A sheet that carries greasy side chains among polar and charged ones poses a mixed problem: a binder has to cover the former while giving the latter suitable partners. That is the surface offered here by a MutT-like domain protein from Leifsonia xyli subsp. xyli.

The target sequence: MQQIPYVTALITDASGRILLGRHTRDQLWGTIGGALKTEEDPRLGLSREVFEELSIEVEVGRLLNAHCGPLTTTTYESGDVVNVLALVYECSMTDPAAALTLDETEISEANWFTEA

The starting minibinder, 94 residues long: MARLDIDSLIRRYDDEDFFLAIVIVLAFGPDQIEEFLEENKDDTDLVKKVLRLAERAAERLKKGNKDKKPPSIMNHIALKLAEKLVEIAEEYLS

In silico complex, binder last:
């Protein structure tokens, strides 16, 4: 069984909105992130993933949670079993006015989710 | 914690806000949500709201998994965490 370290960002703005992306792969909304490269620092890897997918720079803040255990184990159709170590970081844009440019191979749509 | 506080997120957002439920599950996970439930167990309406949020997240993520496209890794994890949260919240209502 292979274990994959994964980093994902909860990107907030000053008004408390949360930036989510619609993933091209499954068309579901979720947080922005990806797998770490070998020997990659989690915070730098998260900055890299966010820039690759949204073309913005974020400040990576607190580690909010780390998920790892039987609940993060996935069996692929090939029969391969993979466990994910998922690190969830609080993030904010270094330039709040920066425009998003999406890598549409990864993210088809991005929106800020406001309070009702 | 002022900006990402589980109490304010759960109380502020409508239980119809499925996307926020996914974010809450990922950011806080079953352990922190269980602490929140224990602290608020006498507020039955709040516990029911947490259950509805978890059920809505799990239901929506299950539909995505049954489509012919494989789900993203984080959405698959969110599904498993939401299902666990349903179990936890149900115990506080039994």
């Amino acid at each position: 069984m292979q274990q994959i370290p994964y980093v994902t960002a909860l990107i907030t703005d000053a008004s408390g909105r949360i930036l989510l992306g619609r993933h091209t792969r499954d068309q579901l909304w979720g947080t922005i992130g990806g797998a770490l490269k070998t020997e990659e620092d989690p915070r730098l890897g998260l900055s890299r993933e966010v820039f690759e997918e949204l073309s913005i720079e974020v400040e990576v803040g607190r580690l909010l949670n780390a998920h790892c255990g039987p609940l993060t184990t996935t069996t692929y159709e090939s029969g391969d079993v993979v466990n994910v170590l998922a690190l969830v970081y609080e993030c904010s844009m270094t330039d709040p006015a920066a425009a998003l440019t999406l890598d549409e191979t990864e993210i088809s749509e991005a929106n800020w989710f406001t309070e009702a | 914690m002022a900006r990402l506080d589980i109490d304010s997120l759960i109380r502020r957002y409508d239980d119809e806000d499925f996307f926020l439920a996914i974010v809450i599950v990922l950011a806080f996970g079953p352990d922190q949500i269980e602490e929140f439930l224990e602290e608020n167990k006498d507020d039955t309406d709040l516990v029911k709201k947490v259950l509805r949020l978890a059920e809505r997240a799990a239901e929506r993520l299950k539909k995505g998994n049954k489509d012919k496209k494989p789900p993203s890794i984080m959405n698959h994890i969110a599904l498993k965490l939401a299902e666990k949260l349903v179990e936890i919240a149900e115990e506080y209502l039994s």

All structures and binding outcomes here are predicted, not measured.

At the start, the binder's Leu4, Phe19 and Val23 cover a patch around the target's Leu10, Leu20 and Phe113. The binder's Ile73, Met74 and Ile77, in helix 5, lie across the target's Tyr6, Val84 and Ala86.

Owing to leucine 20 to arginine, alanine 27 to arginine and lysine 84 to phenylalanine, the modelled complex weakens sharply. Arg27 reaches the target's Leu10 and Leu64 but brings its positive charge near the target's Arg62, a plausible penalty. Arg20 lies against the target's Glu115, and Phe84 keeps the lysine's contact with the target's Leu71. No single mutation can be blamed.

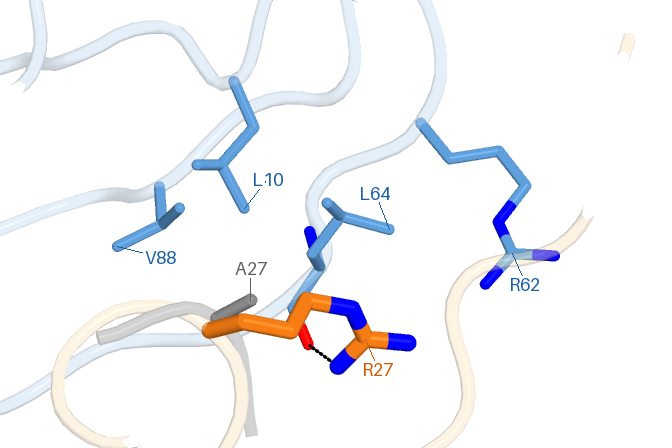
Alanine 27 to arginine beside the target's Leu10, Arg62, Leu64 and Val88, with the old side chain gray, the new one orange and target residues blue. In every panel, a dashed line is a polar contact in that particular model; the discussion ignores those that don't recur across predictions.

The glutamine 32 to asparagine variant looks, in prediction, like a worse binder than the running best. Glutamine hydrogen-bonds to the backbone of the target's Leu64, whereas asparagine only grazes the target's Asn65. Being a methylene shorter, it probably cannot reach.

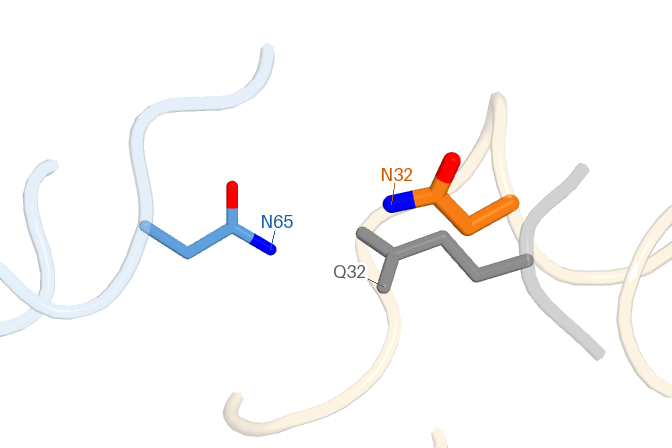
Glutamine 32 to asparagine near the target's Asn65, with the old binder laid onto the new pose.

If leucine 4 to tyrosine, phenylalanine 19 to tyrosine and leucine 26 to lysine are engineered in, the target is expected to find a looser partner. Tyr19 and Lys26 keep their predecessors' contacts, while Tyr4 trades the target's Glu90 for Ile18 and a hydrogen bond to the Gly16 backbone. The pose shifts and the binder's Val23 leaves the target's Leu10 and Ile18, which may outweigh the new bond.

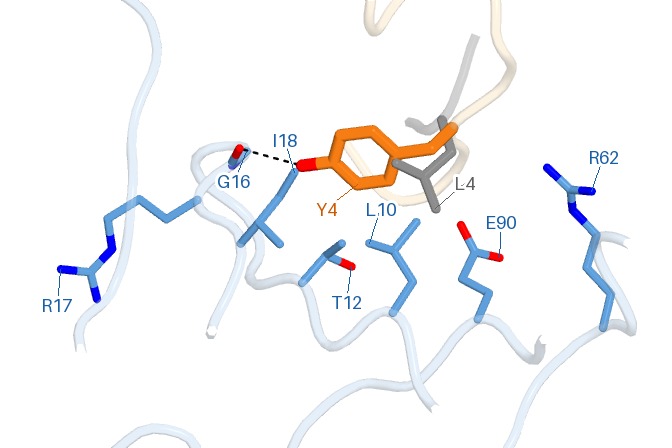
Leucine 4 to tyrosine among the target's Leu10, Thr12, Gly16, Ile18 and Glu90.

For leucine 4 to histidine with glycine 29 to alanine, predicted binding is lower. Leucine sat on the target's Leu10, Thr12 and Glu90; the more polar histidine finds no stable contact, and Ala29 remains peripheral. The pose moves, taking the binder's Phe19 off the target's Trp29 and Phe113.

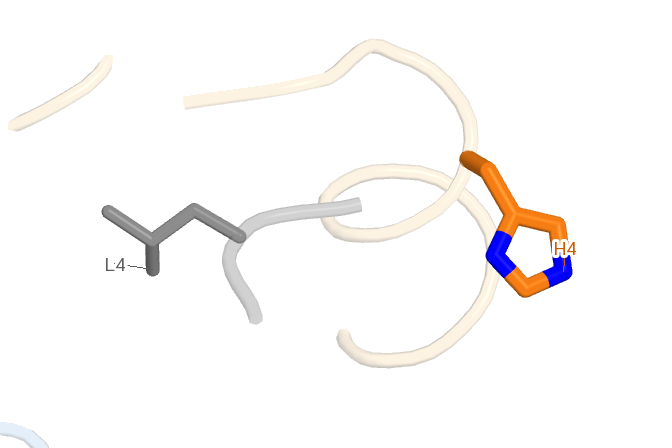
Leucine 4 to histidine, with the old binder laid onto the new pose and no target residue near enough to draw.

The valine 23 to phenylalanine change seems to do little to computed binding. The ring keeps the target's Leu10 and Ile18 but gives up its Leu20, so the extra bulk apparently buys nothing. Valine stays.

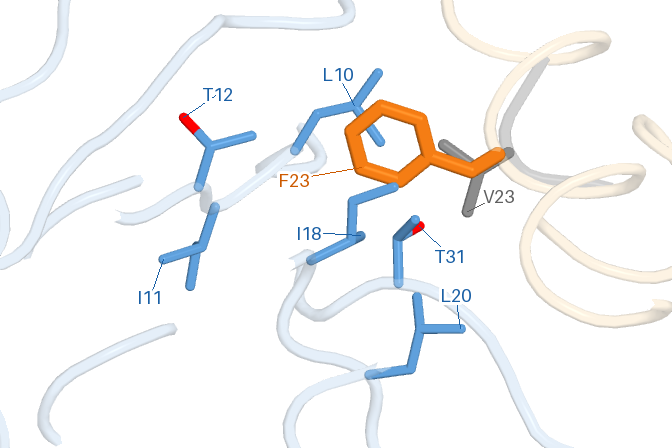
Valine 23 to phenylalanine beside the target's Leu10, Ile18 and Leu20.

On the matter of leucine 4 to alanine with glycine 29 to proline, predicted binding suffers badly. The complex cannot be placed reliably, so there are no contacts to interpret. Alanine removes most of a greasy side chain and proline restricts a flexible loop position; either could be responsible.

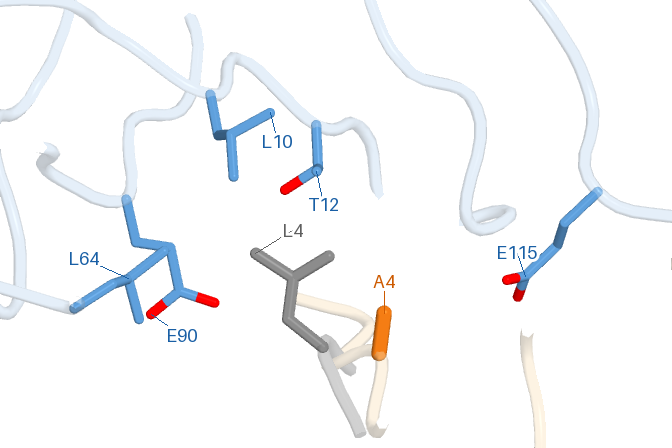
Leucine 4 to alanine, drawn with the target's Leu10, Thr12, Leu64 and Glu90.

Owing to phenylalanine 19 to proline, the modelled complex strengthens, and this becomes the running best. Proline lets go of the target's Leu20 but still rests on its Trp29 and Phe113. The binder's Arg12 and Ala27 gain hydrogen bonds to the target's Gly16 and Asn65 respectively, and its Asp17 meets the target's Thr114. The compact ring may let helix 2 settle more closely.

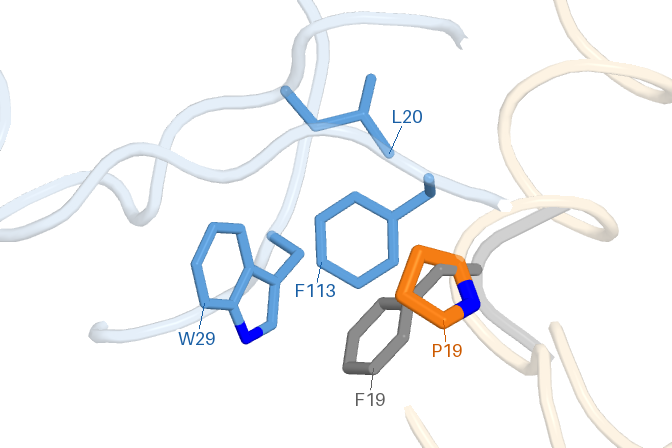
Phenylalanine 19 to proline beside the target's Leu20, Trp29 and Phe113.

The serine 72 to threonine variant looks, in the model, like neither a better nor a worse binder. Threonine keeps the backbone hydrogen bond to the target's Asp26 and exchanges the side-chain bond for packing against the target's His23 and Arg25. The trade appears even, and serine is retained.

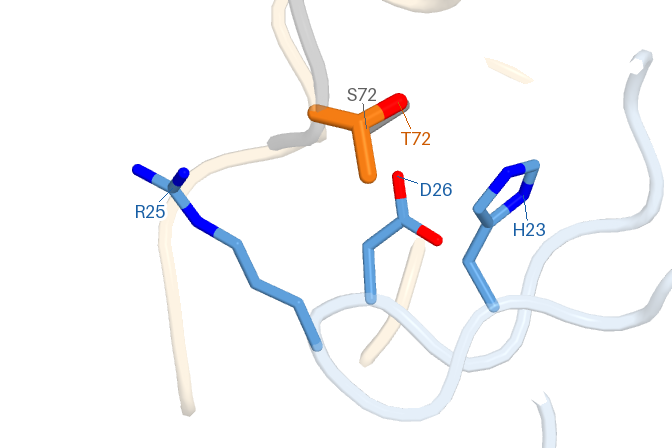
Serine 72 to threonine beside the target's His23, Arg25 and Asp26.

If methionine 1 to serine and leucine 20 to methionine are engineered in, the target is predicted to find a tighter partner. Ser1 largely gives up contact with the target's Ser92. Met20 settles onto the target's Ile18 and Phe113, where leucine only brushed Ile18. A flexible, greasy chain plausibly suits this patch, though the mutations are not separated. Both carry forward.

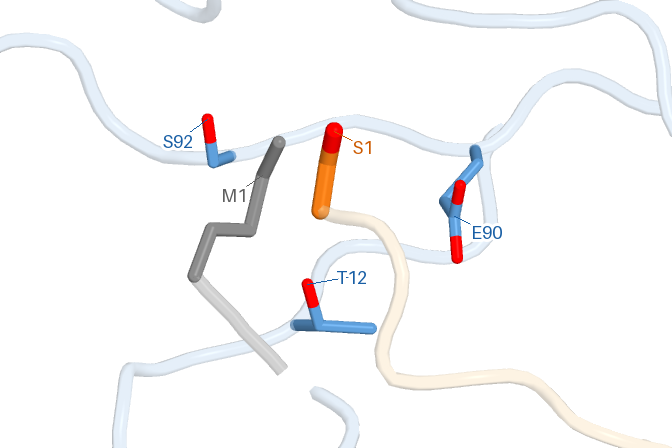
Methionine 1 to serine near the target's Thr12, Glu90 and Ser92, with the old binder laid onto the new pose.

For leucine 9 to methionine, proline 71 to leucine and serine 72 to threonine, computed binding is higher, and all three join the running best. Met9 only skims the target's Ile18 and Glu115. The binder's Leu71 lies more fully against the target's Asp26 than proline did, while the binder's Thr72 bonds to that aspartate through both backbone and side chain and contacts the target's His23 and Arg25. Threonine alone was neutral, so the gain probably needs one or both companions.

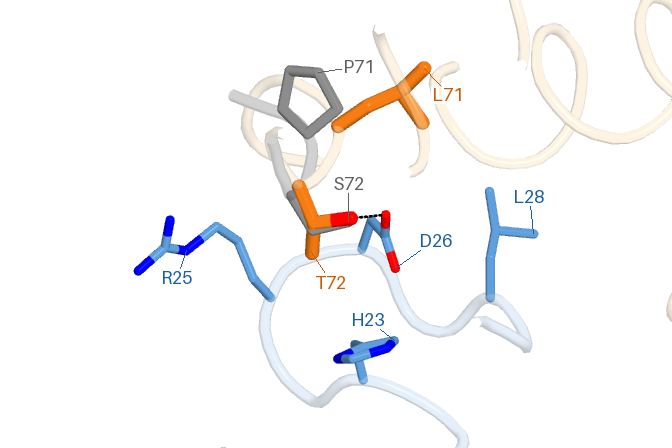
Serine 72 to threonine and proline 71 to leucine beside the target's His23, Arg25, Asp26 and Leu28.

The combination of leucine 4 to glutamine, aspartate 17 to asparagine and lysine 68 to isoleucine seems to hurt predicted binding greatly. Asn17 bonds to the backbone of the target's Thr114, and position 68 stays clear of the interface. Gln4 loses the leucine's packing around the target's Leu10 and Ile18, along with its backbone bonds to the target's Arg62 and Glu90. As with histidine, polarity here is the likeliest cause.

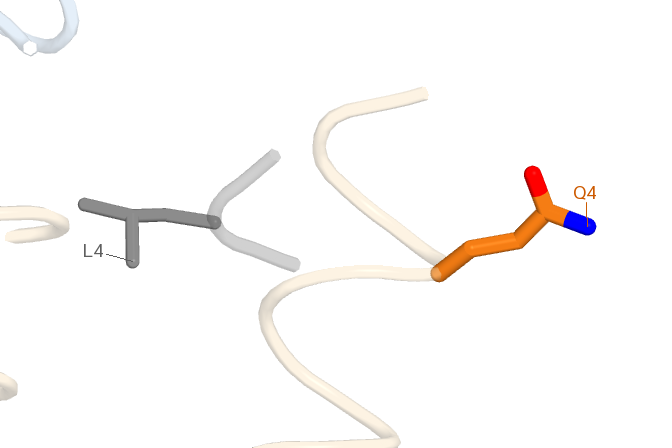
Leucine 4 to glutamine, with the old binder laid onto the new pose and no target residue within drawing range.

On the matter of methionine 20 to phenylalanine with leucine 81 to tyrosine, modelled binding is essentially unaffected. Phe20 spreads from the target's Ile18 to its Phe113, Thr114 and Glu115, and Tyr81 adds a hydrogen bond to the target's His67. Losses elsewhere, including the bond from the binder's His76 to the target's Thr74, may offset this. Neither mutation is kept.

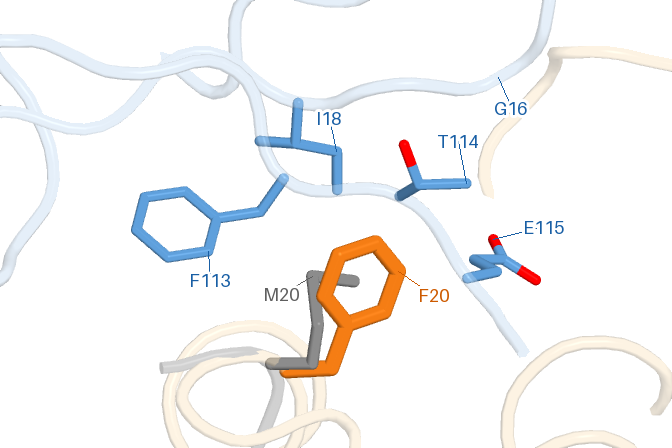
Methionine 20 to phenylalanine beside the target's Ile18, Phe113, Thr114 and Glu115.

With alanine 2 to serine, leucine 4 to phenylalanine and proline 19 to aspartate, the predicted complex holds about as before, and the running best stands. Phe4 covers the target's Leu10, Ile18 and Leu64, apparently a fair substitute for leucine. Ser2 loses the backbone bond to the target's Thr12, and Asp19 keeps the target's Trp29 but not its Phe113. Proline is therefore not the only workable residue at 19.

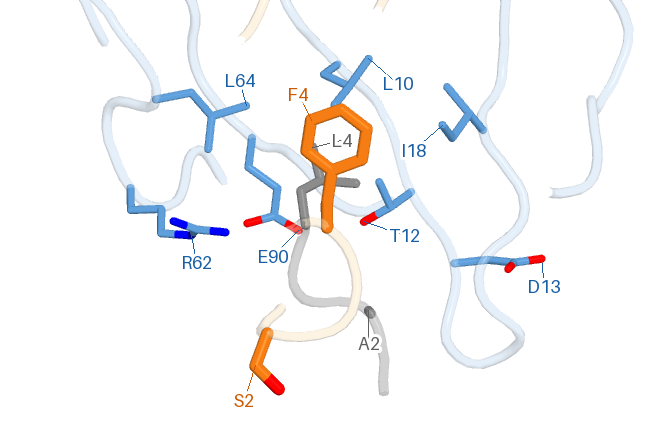
Leucine 4 to phenylalanine and alanine 2 to serine near the target's Leu10, Thr12, Ile18, Arg62 and Leu64.

The leucine 81 to phenylalanine variant looks level with the running best in prediction. Like the tyrosine before it, the ring keeps the target's His67 and Leu71 and reaches the target's Thr72. There seems to be room but no reward, so leucine remains.

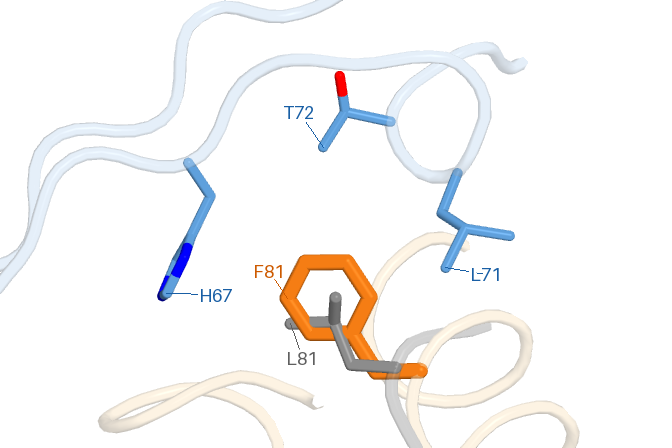
Leucine 81 to phenylalanine against the target's His67, Leu71 and Thr72.

If leucine 26 to lysine, alanine 27 to isoleucine and histidine 76 to aspartate are engineered in, the target should, by prediction, find a looser partner. All three positions keep their hydrogen bonds, to the target's His67, Asn65 and Thr74 respectively, and Ile27 adds the target's Val88. However, the binder's Val23 comes off the target's Leu10 and Ile18. Bulk at 27 may prop the helix away, although Lys26 also appeared in an earlier setback.

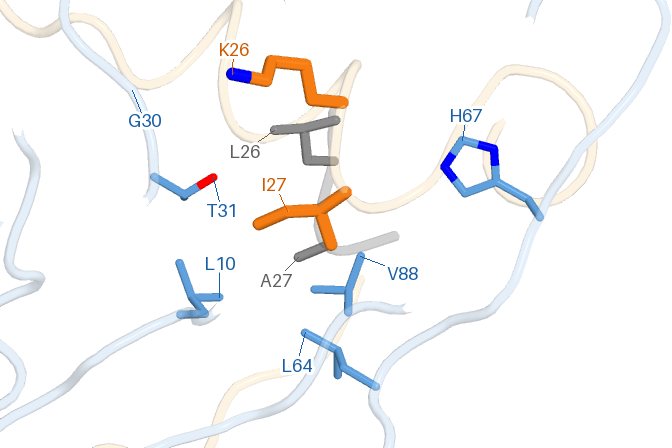
Alanine 27 to isoleucine and leucine 26 to lysine near the target's Leu10, Leu64, His67 and Val88.

For leucine 4 to phenylalanine, leucine 71 to isoleucine and threonine 72 to serine, computed binding is steady, and none is adopted. Phe4 again covers the greasy patch, though without the leucine's backbone bonds. Ile71 adds the target's Leu28, while Ser72 gives up the target's Arg25 and keeps only its backbone bond to the target's Asp26. These conservative swaps appear to balance.

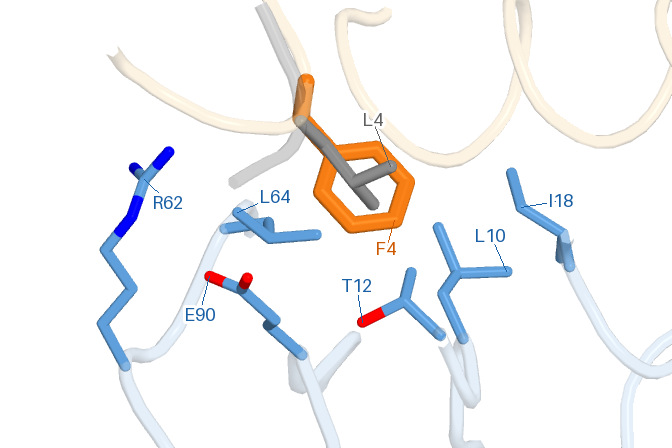
Leucine 4 to phenylalanine among the target's Leu10, Thr12, Ile18, Leu64 and Glu90.

Pairing alanine 2 to serine with asparagine 75 to histidine seems to leave predicted binding where it was. Ser2 exchanges the target's Thr12 for hydrogen bonds to its Arg62 and Glu90. His75 keeps the bond to the target's Asp26, adds one to the target's Trp29 backbone and nestles against the target's His23 and Leu28. The contacts do not explain the lack of gain, and the pair is dropped.

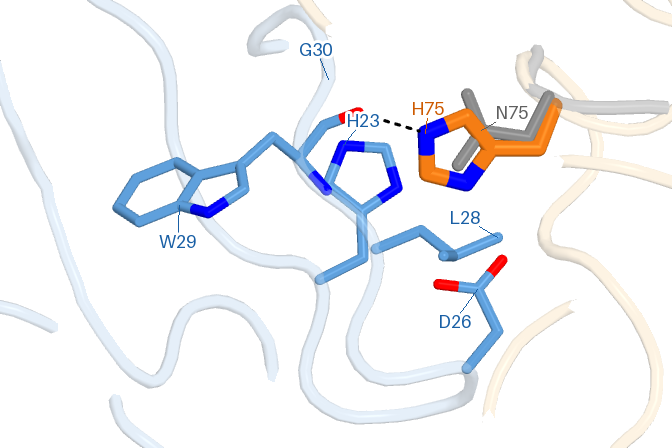
Asparagine 75 to histidine beside the target's His23, Asp26, Leu28 and Trp29.

On the matter of methionine 9 to glutamate, phenylalanine 28 to glutamine and threonine 72 to lysine, modelled binding suffers severely. Glu9 puts negative charge near the target's Glu115. Gln28 keeps its backbone bond to the target's Asn65, and Lys72 trades the side-chain bond to the target's Asp26 for a salt bridge with its Glu106. The binder's Leu4 and Pro19 both lose packing. Repulsion may contribute, but the mutations cannot be disentangled.

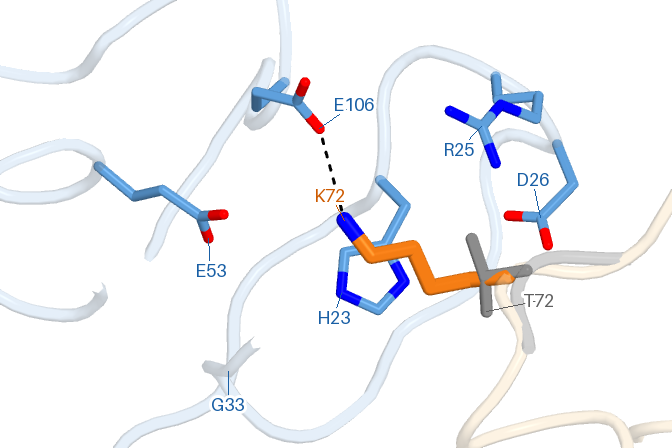
Threonine 72 to lysine near the target's His23, Arg25, Asp26 and Glu106.

The overall best carries Ser1, Met9, Pro19, Met20, Leu71 and Thr72. It is predicted to bind far better than the start, with a confidently modelled interface.

Its sequence: SARLDIDSMIRRYDDEDFPMAIVIVLAFGPDQIEEFLEENKDDTDLVKKVLRLAERAAERLKKGNKDKKPLTIMNHIALKLAEKLVEIAEEYLS

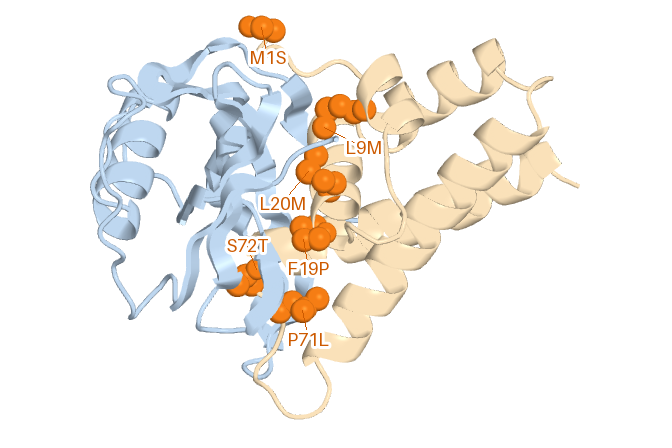
The whole final complex, with the target pale blue, the binder pale orange and side chains that differ from the start as orange spheres.

The predictions favor a binder that covers the target's Leu10 and Ile18 with greasy side chains: leucine or phenylalanine at 4, methionine or phenylalanine at 20, and valine or phenylalanine at 23. Against the target's Trp29 and Phe113, proline at 19 beats phenylalanine. Binder residues 26 to 28 bond through their backbone to the target's His67 and Asn65, with alanine faring best at 27, and glutamine is preferred to asparagine at 32. Position 72 suits a small hydroxyl side chain beside the target's Asp26. The binder's Ile73, Met74 and Ile77 supply hydrophobic packing on the sheet, though they were never varied.

The predictions argue against a tiny or polar residue at 4, bulk at 27, and like charges near the target's Arg62 or Glu115, although each warning comes from combined mutations. Larger rings at 23 or 81 bring no predicted benefit, and extra polar contacts do not appear to make up for losing the hydrophobic patch.